Reshaping a nanobody against a Floricoccus polyketide cyclase

A phenylalanine in a loop of the target, a polyketide cyclase from Floricoccus, offers a binder both an aromatic ring and a backbone available for hydrogen bonding. Beside it lies an isoleucine-rich helical surface with charged residues around its edge. Nothing here is measured in the laboratory: all structures and binding effects are computed predictions.

Target sequence: MEKLFENKTVISADIDEVKNILASSNISQWAYDISGSTECGDDLLELKRPKKTFNGREILNITDGGNEVFYDIKGDKLDYKIKFELTSIGNSTLINEIFYVESRKSFMIILKIMKPIIKKEFMKNLNTLAYILDT

Starting nanobody: QVQLVESGGGLVQAGGSLRLSCAASGFTSSMRIMWWYRQAPGKEREWVAAIYTVDGGTWYADSVKGRFTISRDNAKNTVYLQMNSLKPEDTAVYYCNVNELYSAFEVNTYWGQGTQVTVSA

Predicted structure:
Amino acid sequence: MEKLFENKTVISADIDEVKNILASSNISQWAYDISGSTECGDDLLELKRPKKTFNGREILNITDGGNEVFYDIKGDKLDYKIKFELTSIGNSTLINEIFYVESRKSFMIILKIMKPIIKKEFMKNLNTLAYILDT
Amino acid sequence: QVQLVESGGGLVQAGGSLRLSCAASGFTSSMRIMWWYRQAPGKEREWVAAIYTVDGGTWYADSVKGRFTISRDNAKNTVYLQMNSLKPEDTAVYYCNVNELYSAFEVNTYWGQGTQVTVSA
């Protein structure tokens, strides 16, 4: 998989609070472009979006790895991964969100052109997460 | 309504040249990737060249690099494929294709009906 972009933000919350919400099944609480999620197998969630996208049915697997949380998404056109690296800084948490993708060359052309749009929308989700957890 | 109309196909001898045109209309987004695809008999459709309408960036399949040139005329909403040094292996139906970009993962896709290119030995 190839890194497409990364985003960083600082959240005024303890690292365990941040990890717990990222690892929870309630993704729509903070992800603006996810309208819901439904269990569809052991540790698998089917994602719902408010608008139809090219990726159709998307299945998410969440892995908790200590100070890292991994999202592995399998879709109709595109498989992608998000790694959240968490670092405790005083009473706050630094999140490094890293987006990885692999697809055929023609689709990679589309994704690289759309990279600024995708990066900005994912940063918007991080800002919502920060707002929810801000104490 | 989006319309894509290809023209410029035909029969040409190996080593010759052709210029394909795709006249496009009815789009509302300026962020578009315009493609040429081709499909030879018994083969899967494959991309040949692409151009991004915003910055004019271009991409080519390895099989056509150095022989084919994609270009655009923004005033006419038309994309061209200049095909030089044609080979019998270039024989296919050539399709205009457009990806109209909106938001992350929101892309509308449109296809033309195709134009035949035949390269004789």
């Amino acid at each position: 998989m190839e890194k497409l972009f990364e985003n960083k933000t600082v959240i005024s919350a303890d690292i365990d609070e941040v990890k717990n919400i990222l690892a929870s099944s309630n993704i729509s609480q903070w992800a603006y472009d996810i309208s819901g999620s439904t269990e569809c197998g052991d540790d698998l969630l089917e994602l719902k979006r408010p608008k139809k996208t090219f990726n159709g049915r998307e299945i998410l697997n969440i892995t908790d790895g200590g100070n890292e949380v991994f999202y592995d998404i399998k879709g109709d056109k595109l498989d992608y991964k998000i790694k959240f690296e968490l670092t405790s800084i005083g009473n706050s948490t630094l999140i490094n969100e890293i987006f990885y993708v692999e697809s055929r060359k023609s689709f990679m052309i589309i994704l690289k052109i759309m990279k600024p749009i995708i990066k900005k929308e994912f940063m918007k989700n991080l800002n919502t997460l920060a707002y929810i957890l801000d104490t | 309504q989006v319309q894509l109309v290809e023209s410029g196909g035909g029969l040409v001898q190996a080593g010759g040249s052709l210029r394909l045109s795709c006249a496009a209309s009815g789009f509302t987004s300026s962020m578009r990737i315009m493609w040429w695809y081709r499909q030879a008999p018994g083969k899967e459709r494959e991309w040949v060249a692409a151009i991004y309408t915003v910055d004019g960036g271009t991409w080519y399949a390895d099989s056509v690099k150095g022989r084919f040139t994609i270009s655009r005329d923004n005033a006419k909403n038309t994309v061209y494929l200049q095909m030089n040094s044609l080979k019998p292996e270039d024989t296919a139906v050539y399709y205009c294709n457009v990806n109209e970009l909106y938001s992350a993962f929101e892309v509308n896709t449109y296809w033309g009906q195709g134009t035949q290119v035949t390269v004789s030995a």

Numbering is sequential along each chain and follows no antibody scheme. The nanobody's M31, I33 and W35 in CDR1, W47 in the framework, and Y52 and W59 in CDR2 cover the helical surface, while F105 in CDR3 pairs its backbone with that loop phenylalanine, target F54. Each candidate is built from and compared with the reference, the best design so far.

The first candidate is E106R in CDR3, where the glutamate only grazes target K51, K52 and M114. Predicted affinity is about unchanged, and the starting design remains the reference. The arginine rests against target K51 and T53, but its positive charge near K51 may cancel the benefit.

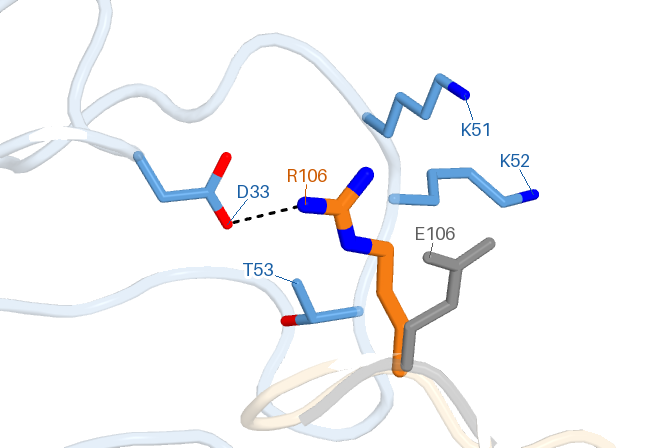
E106R beside target D33, K51, K52 and T53, with the old side chain in gray, the new one in orange and target residues in blue. Dashes in these pictures mark polar contacts in a single prediction; some don't hold up in repeat predictions, and the text doesn't count them.

Y52N replaces the CDR2 tyrosine that lies against target I113. This candidate is predicted to bind worse and is dropped. Asparagine still reaches I113, but a small polar amide probably covers that hydrophobic side chain less well than a ring does.

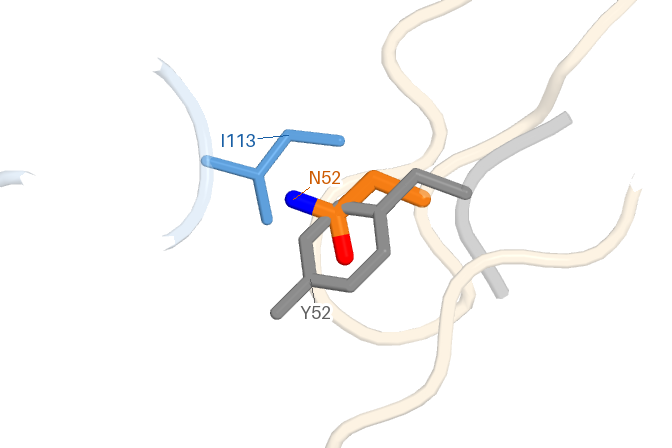
Y52N beside target I113.

N99Y+A104M+F105W enlarges three CDR3 residues. N99 brushes target I110, A104 touches target I118 and hydrogen-bonds through its backbone to E121, and F105 sits among target T53, F54, L78 and Y80. Predicted affinity decreases sharply, so the reference stays. Yet the tyrosine meets target I110, the methionine adds F99 and F122, and the tryptophan adds R49 and N55. Crowding or the lost bond to E121 may outweigh these gains, though no single replacement can be blamed.

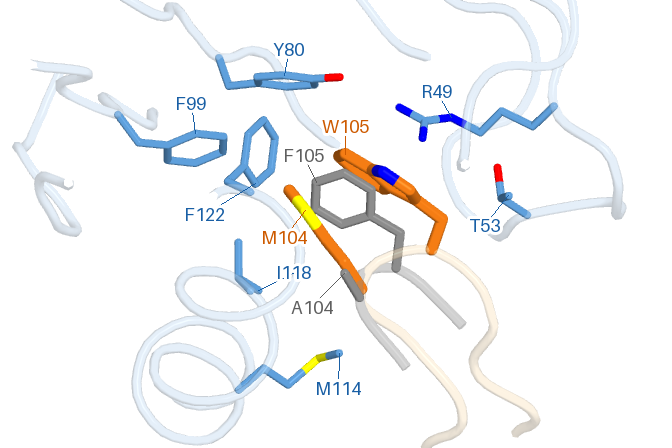
F105W and A104M among target R49, T53, Y80, F99, I118 and F122.

F105I+E106D+V107T alters the CDR3 phenylalanine at target F54, the loosely placed glutamate beside it, and a valine touching target F54 and M114. The result is expected to be a far weaker binder and is discarded. No reliable bound arrangement emerges, so the loss of nonpolar surface around F54 is only a possible cause.

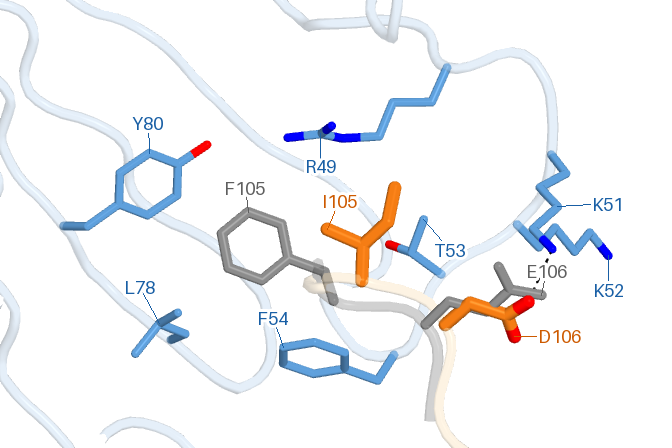
F105I and E106D with target K51, T53, F54, L78 and Y80.

In L101W+S103H+F105I, the same phenylalanine changes along with L101, which contacts target M114, and S103, which skims target M114, I117 and E121. The combination is predicted to be very harmful and is not kept. Its placement on the target is uncertain. Sharing F105I with the previous candidate casts suspicion on a branched chain in place of the flat ring, without isolating it.

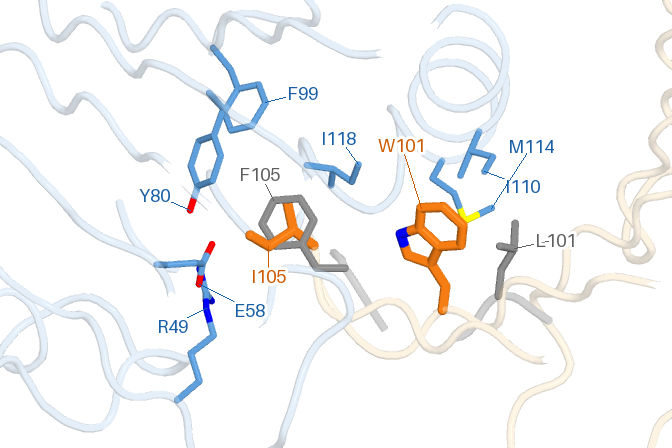
F105I and L101W with target Y80, F99, I110, M114 and I118.

L101R changes only the CDR3 leucine lying on target M114. Predicted affinity decreases steeply, and the leucine stays. The complex cannot be modelled with confidence, but a charge is plausibly costly to bury among methionine and isoleucine side chains.

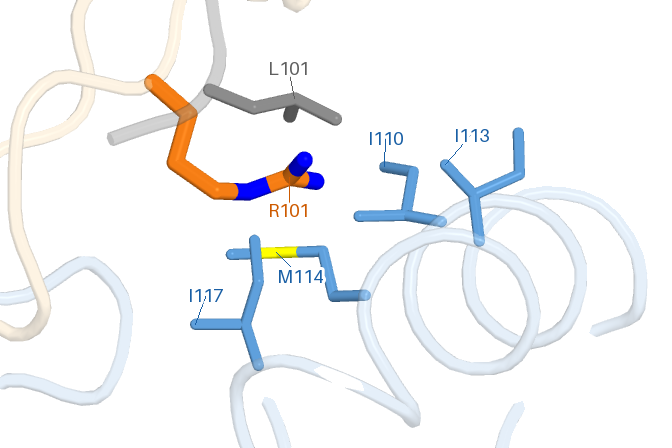
L101R, laid onto the earlier design's pose, with target I110, I113, M114 and I117.

Y52D+S103E+A104P replaces the tyrosine on target I113, the serine near target E121 and the alanine whose backbone bonds to E121. This candidate is predicted to bind far worse and is set aside, with no dependable structure to inspect. Proline has no backbone amide hydrogen to donate, and the new glutamate could repel E121, so either may add to the cost of removing the tyrosine.

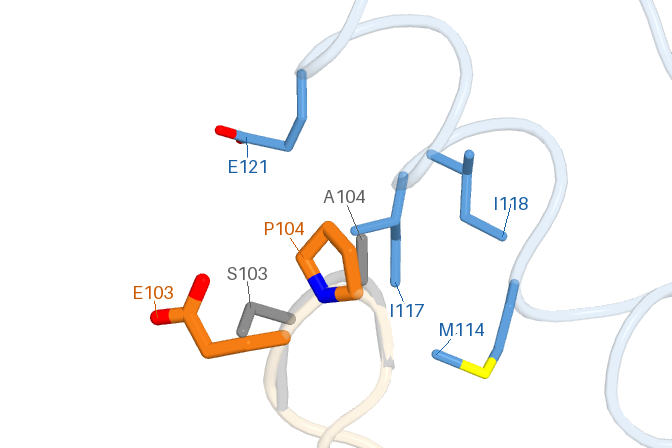
A104P and S103E with target M114, I117, I118 and E121.

Y52D+G57S+A104P again changes the residues on target I113 and I118, now with a CDR2 glycine that makes no lasting contact. A much weaker binder is expected, and the reference holds. The serine stays clear of the target, the aspartate hardly reaches I113, and the proline touches I118 and E121 without the hydrogen bond. Binder M31, I33 and W59 lose contacts while R32 and L101 gain some, suggesting a shifted fit along the helix.

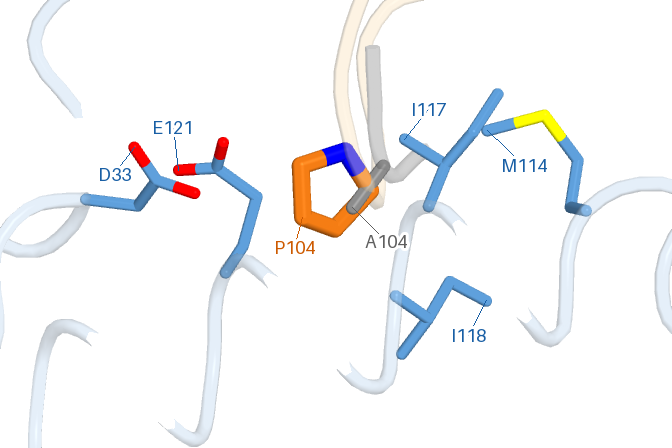
A104P with target D33, M114, I117, I118 and E121.

W35Y+A104R exchanges the CDR1 tryptophan spanning target S106, I109 and I110, and the alanine against target I118. Predicted affinity decreases greatly, so neither replacement is retained. The new contacts cannot be assigned reliably; a smaller ring on the helix and a bulky charge beside I118 are both possible causes.

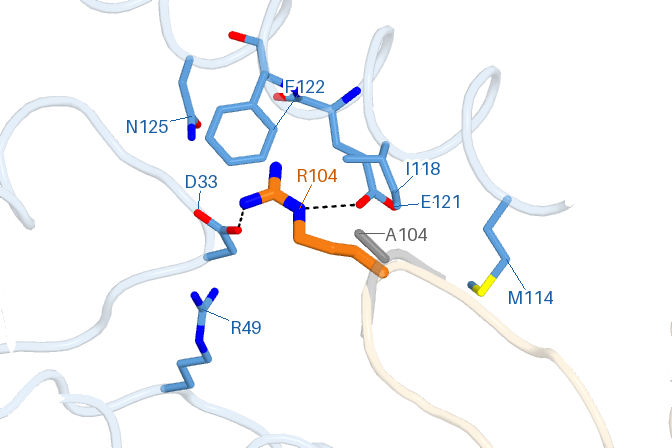
A104R with target D33, R49, I118, E121 and F122.

W35F changes that tryptophan on target S106, I109 and I110 by itself. Although it preserves an aromatic ring, the replacement is predicted to be very harmful and is rejected. Phenylalanine reaches only I110, which suggests that the full width of the indole is needed to span this turn of helix.

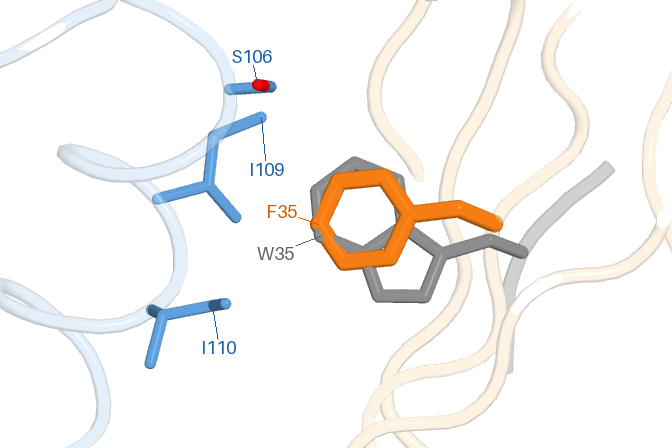
W35F against target S106, I109 and I110.

Y52I puts an aliphatic side chain in place of the tyrosine on target I113. The candidate is predicted to bind far worse, leaving the reference unchanged. Without a trustworthy pose the cause is unclear, but hydrophobicity alone seems not to substitute for the tyrosine.

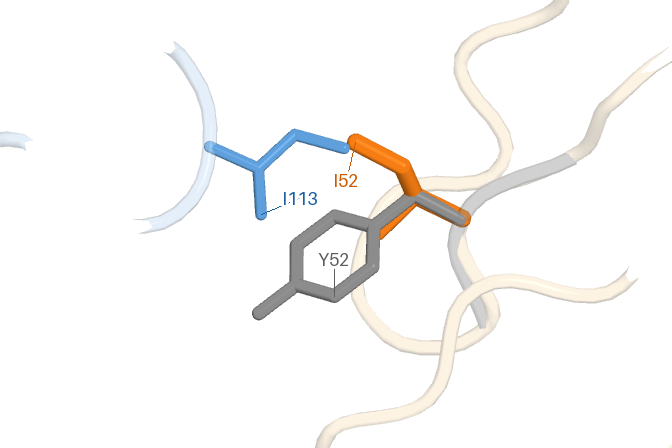
Y52I, laid onto the earlier design's pose, beside target I113.

V107M lengthens the CDR3 residue that touches target F54 and M114. Predicted affinity increases, and this candidate becomes the reference. Methionine keeps F54 and trades M114 for target F107 and I110, while binder F105 gains target I118. A flexible nonpolar chain probably fills the space between loop and helix better than the short valine.

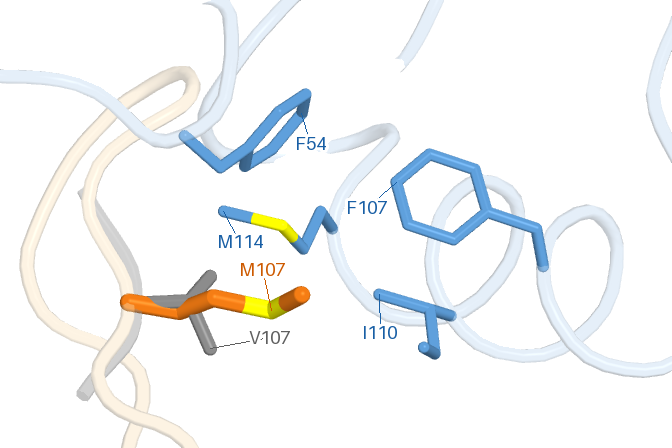
V107M among target F54, F107, I110 and M114.

Y52D, now on its own, removes the ring from target I113. It is expected to give a weaker binder and is not adopted. The aspartate forms a salt bridge with target K112, but binder R32 also comes close to that lysine, and M31, I33 and W59 lose their respective contacts with target I117, I110 and I113. The ion pair and some new packing apparently fail to repay these costs.

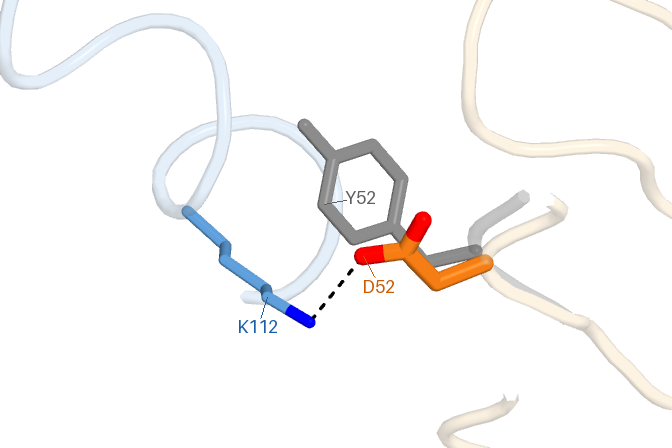
Y52D beside target K112, with the old binder laid onto the new pose.

S103R+E106R replaces two CDR3 residues that, in the current reference, engage target K51 by a hydrogen bond and a salt bridge respectively. The pair is predicted to be helpful and joins V107M in the reference. R103 lies against target Y32 and forms salt bridges with D33 and E121. R106 also pairs with D33 and hydrogen-bonds to the backbone of target K51 and K52. Matching these acidic residues likely explains the gain. E106R alone made little difference in the starting design, so the benefit may come from R103 or from the combination.

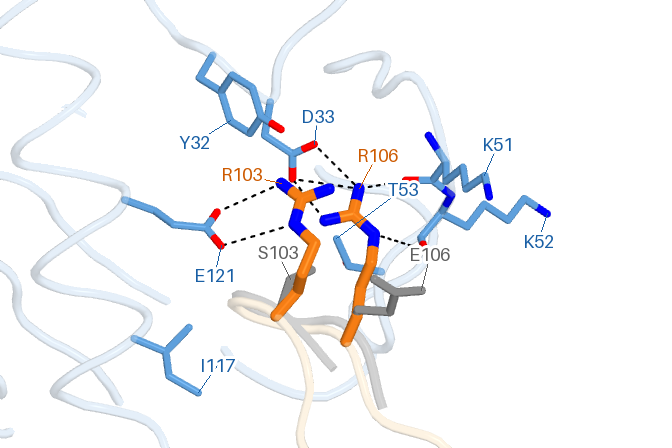
E106R and S103R with target Y32, D33, K51, K52 and E121.

Y52D+T53S+G57R changes the tyrosine on target I113 and two CDR2 residues with no persistent target contact. This candidate is predicted to bind better, and all three replacements enter the reference. Binder D52 and R32 now lie against I113, R57 just grazes it, S53 stays off the target, and M31 leaves target I117. These contacts do not readily explain the gain. Since Y52D alone was predicted to be harmful, its effect may depend on its neighbours or be outweighed by them.

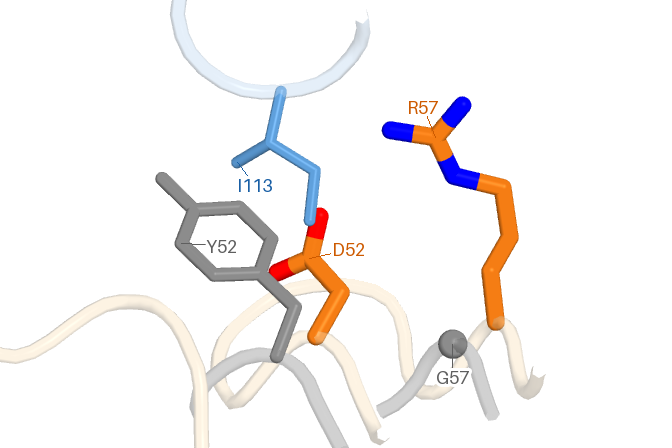
Y52D and G57R beside target I113.

R32A+W59F+A104I involves every CDR: R32 touches target I113, W59 covers target I109 and I113, and A104 meets target I118 and E121. Predicted affinity decreases, and the reference stands. A32 and F59 do not hold I113, while I104 gains target F122 but loses the backbone bond to E121. Binder F105 shifts from target F99 and F122 toward L78 and Y80. Thinner coverage of the helix or a displaced CDR3 could be responsible.

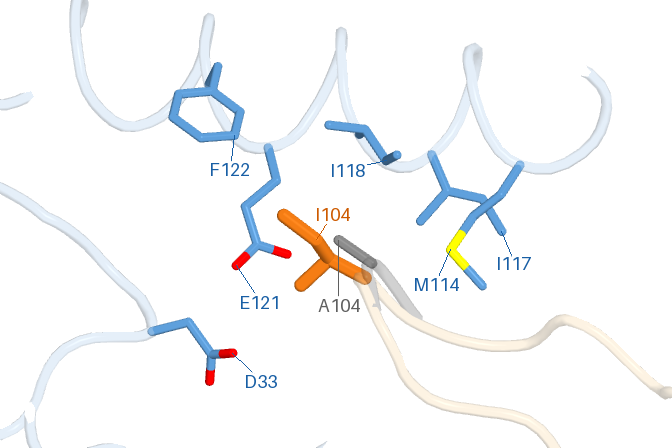
A104I with target M114, I117, I118, E121 and F122.

R57S+Y102L+R103E replaces the arginine grazing target I113, a CDR3 tyrosine without stable contacts, and the arginine bridging target D33 and E121. The set is predicted to be harmless but brings no clear gain, so it is not carried forward. S57 and L102 stay off the target. E103 sits near the like charge of E121 and binder R106 loses its bridge to D33, but a new salt bridge from E103 to target K51 may compensate.

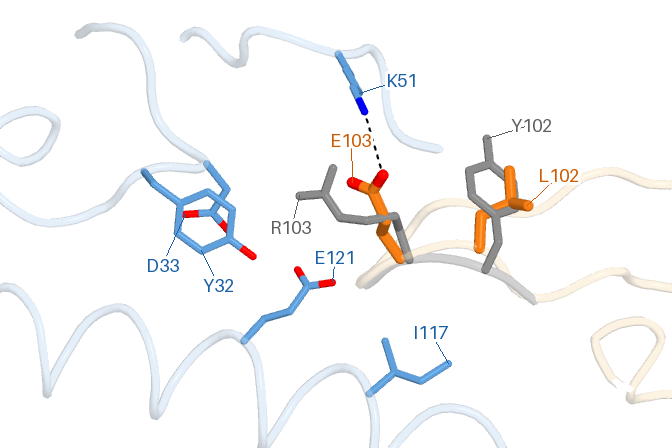
R103E and Y102L with target Y32, D33, K51, I117 and E121.

The best design overall carries Y52D+T53S+G57R+S103R+E106R+V107M. It is expected to be a far stronger binder than the starting nanobody, and its interface is modelled with confidence.

Final nanobody: QVQLVESGGGLVQAGGSLRLSCAASGFTSSMRIMWWYRQAPGKEREWVAAIDSVDGRTWYADSVKGRFTISRDNAKNTVYLQMNSLKPEDTAVYYCNVNELYRAFRMNTYWGQGTQVTVSA

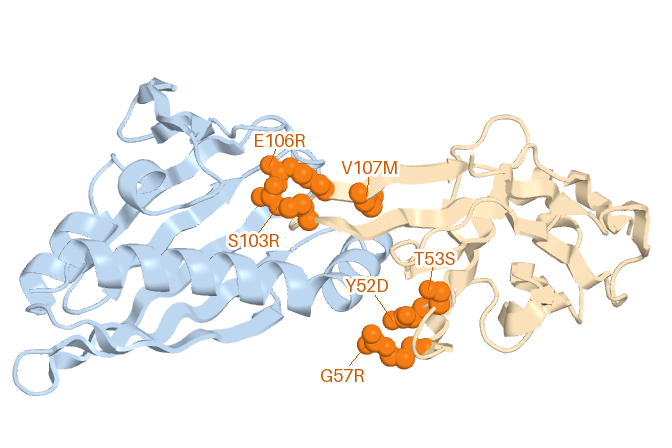
The whole final complex, with the target in pale blue, the binder in pale orange and side chains that differ from the start as orange spheres.

The predictions favor broad nonpolar coverage of target I109, I110, I113 and M114, supplied by binder I33, W35, W47, W59 and L101. Single replacements support tryptophan over phenylalanine at 35, leucine over arginine at 101, and methionine over valine at 107. Combined replacements suggest, less directly, keeping a small alanine at 104, bonded to target E121, and phenylalanine at 105, paired with target F54.

At the charged edge, the predictions favor arginines at binder positions 103 and 106 together, facing target D33 and E121, although nearby K51 offers a partner for an acid too. Binder position 52 is best left as tyrosine unless aspartate arrives with S53 and R57. The changes to avoid are shrinking the ring at 35, putting arginine on the hydrophobic helical face at 101, and probably disturbing the backbone bond at 104 or enlarging several packed CDR3 residues at once.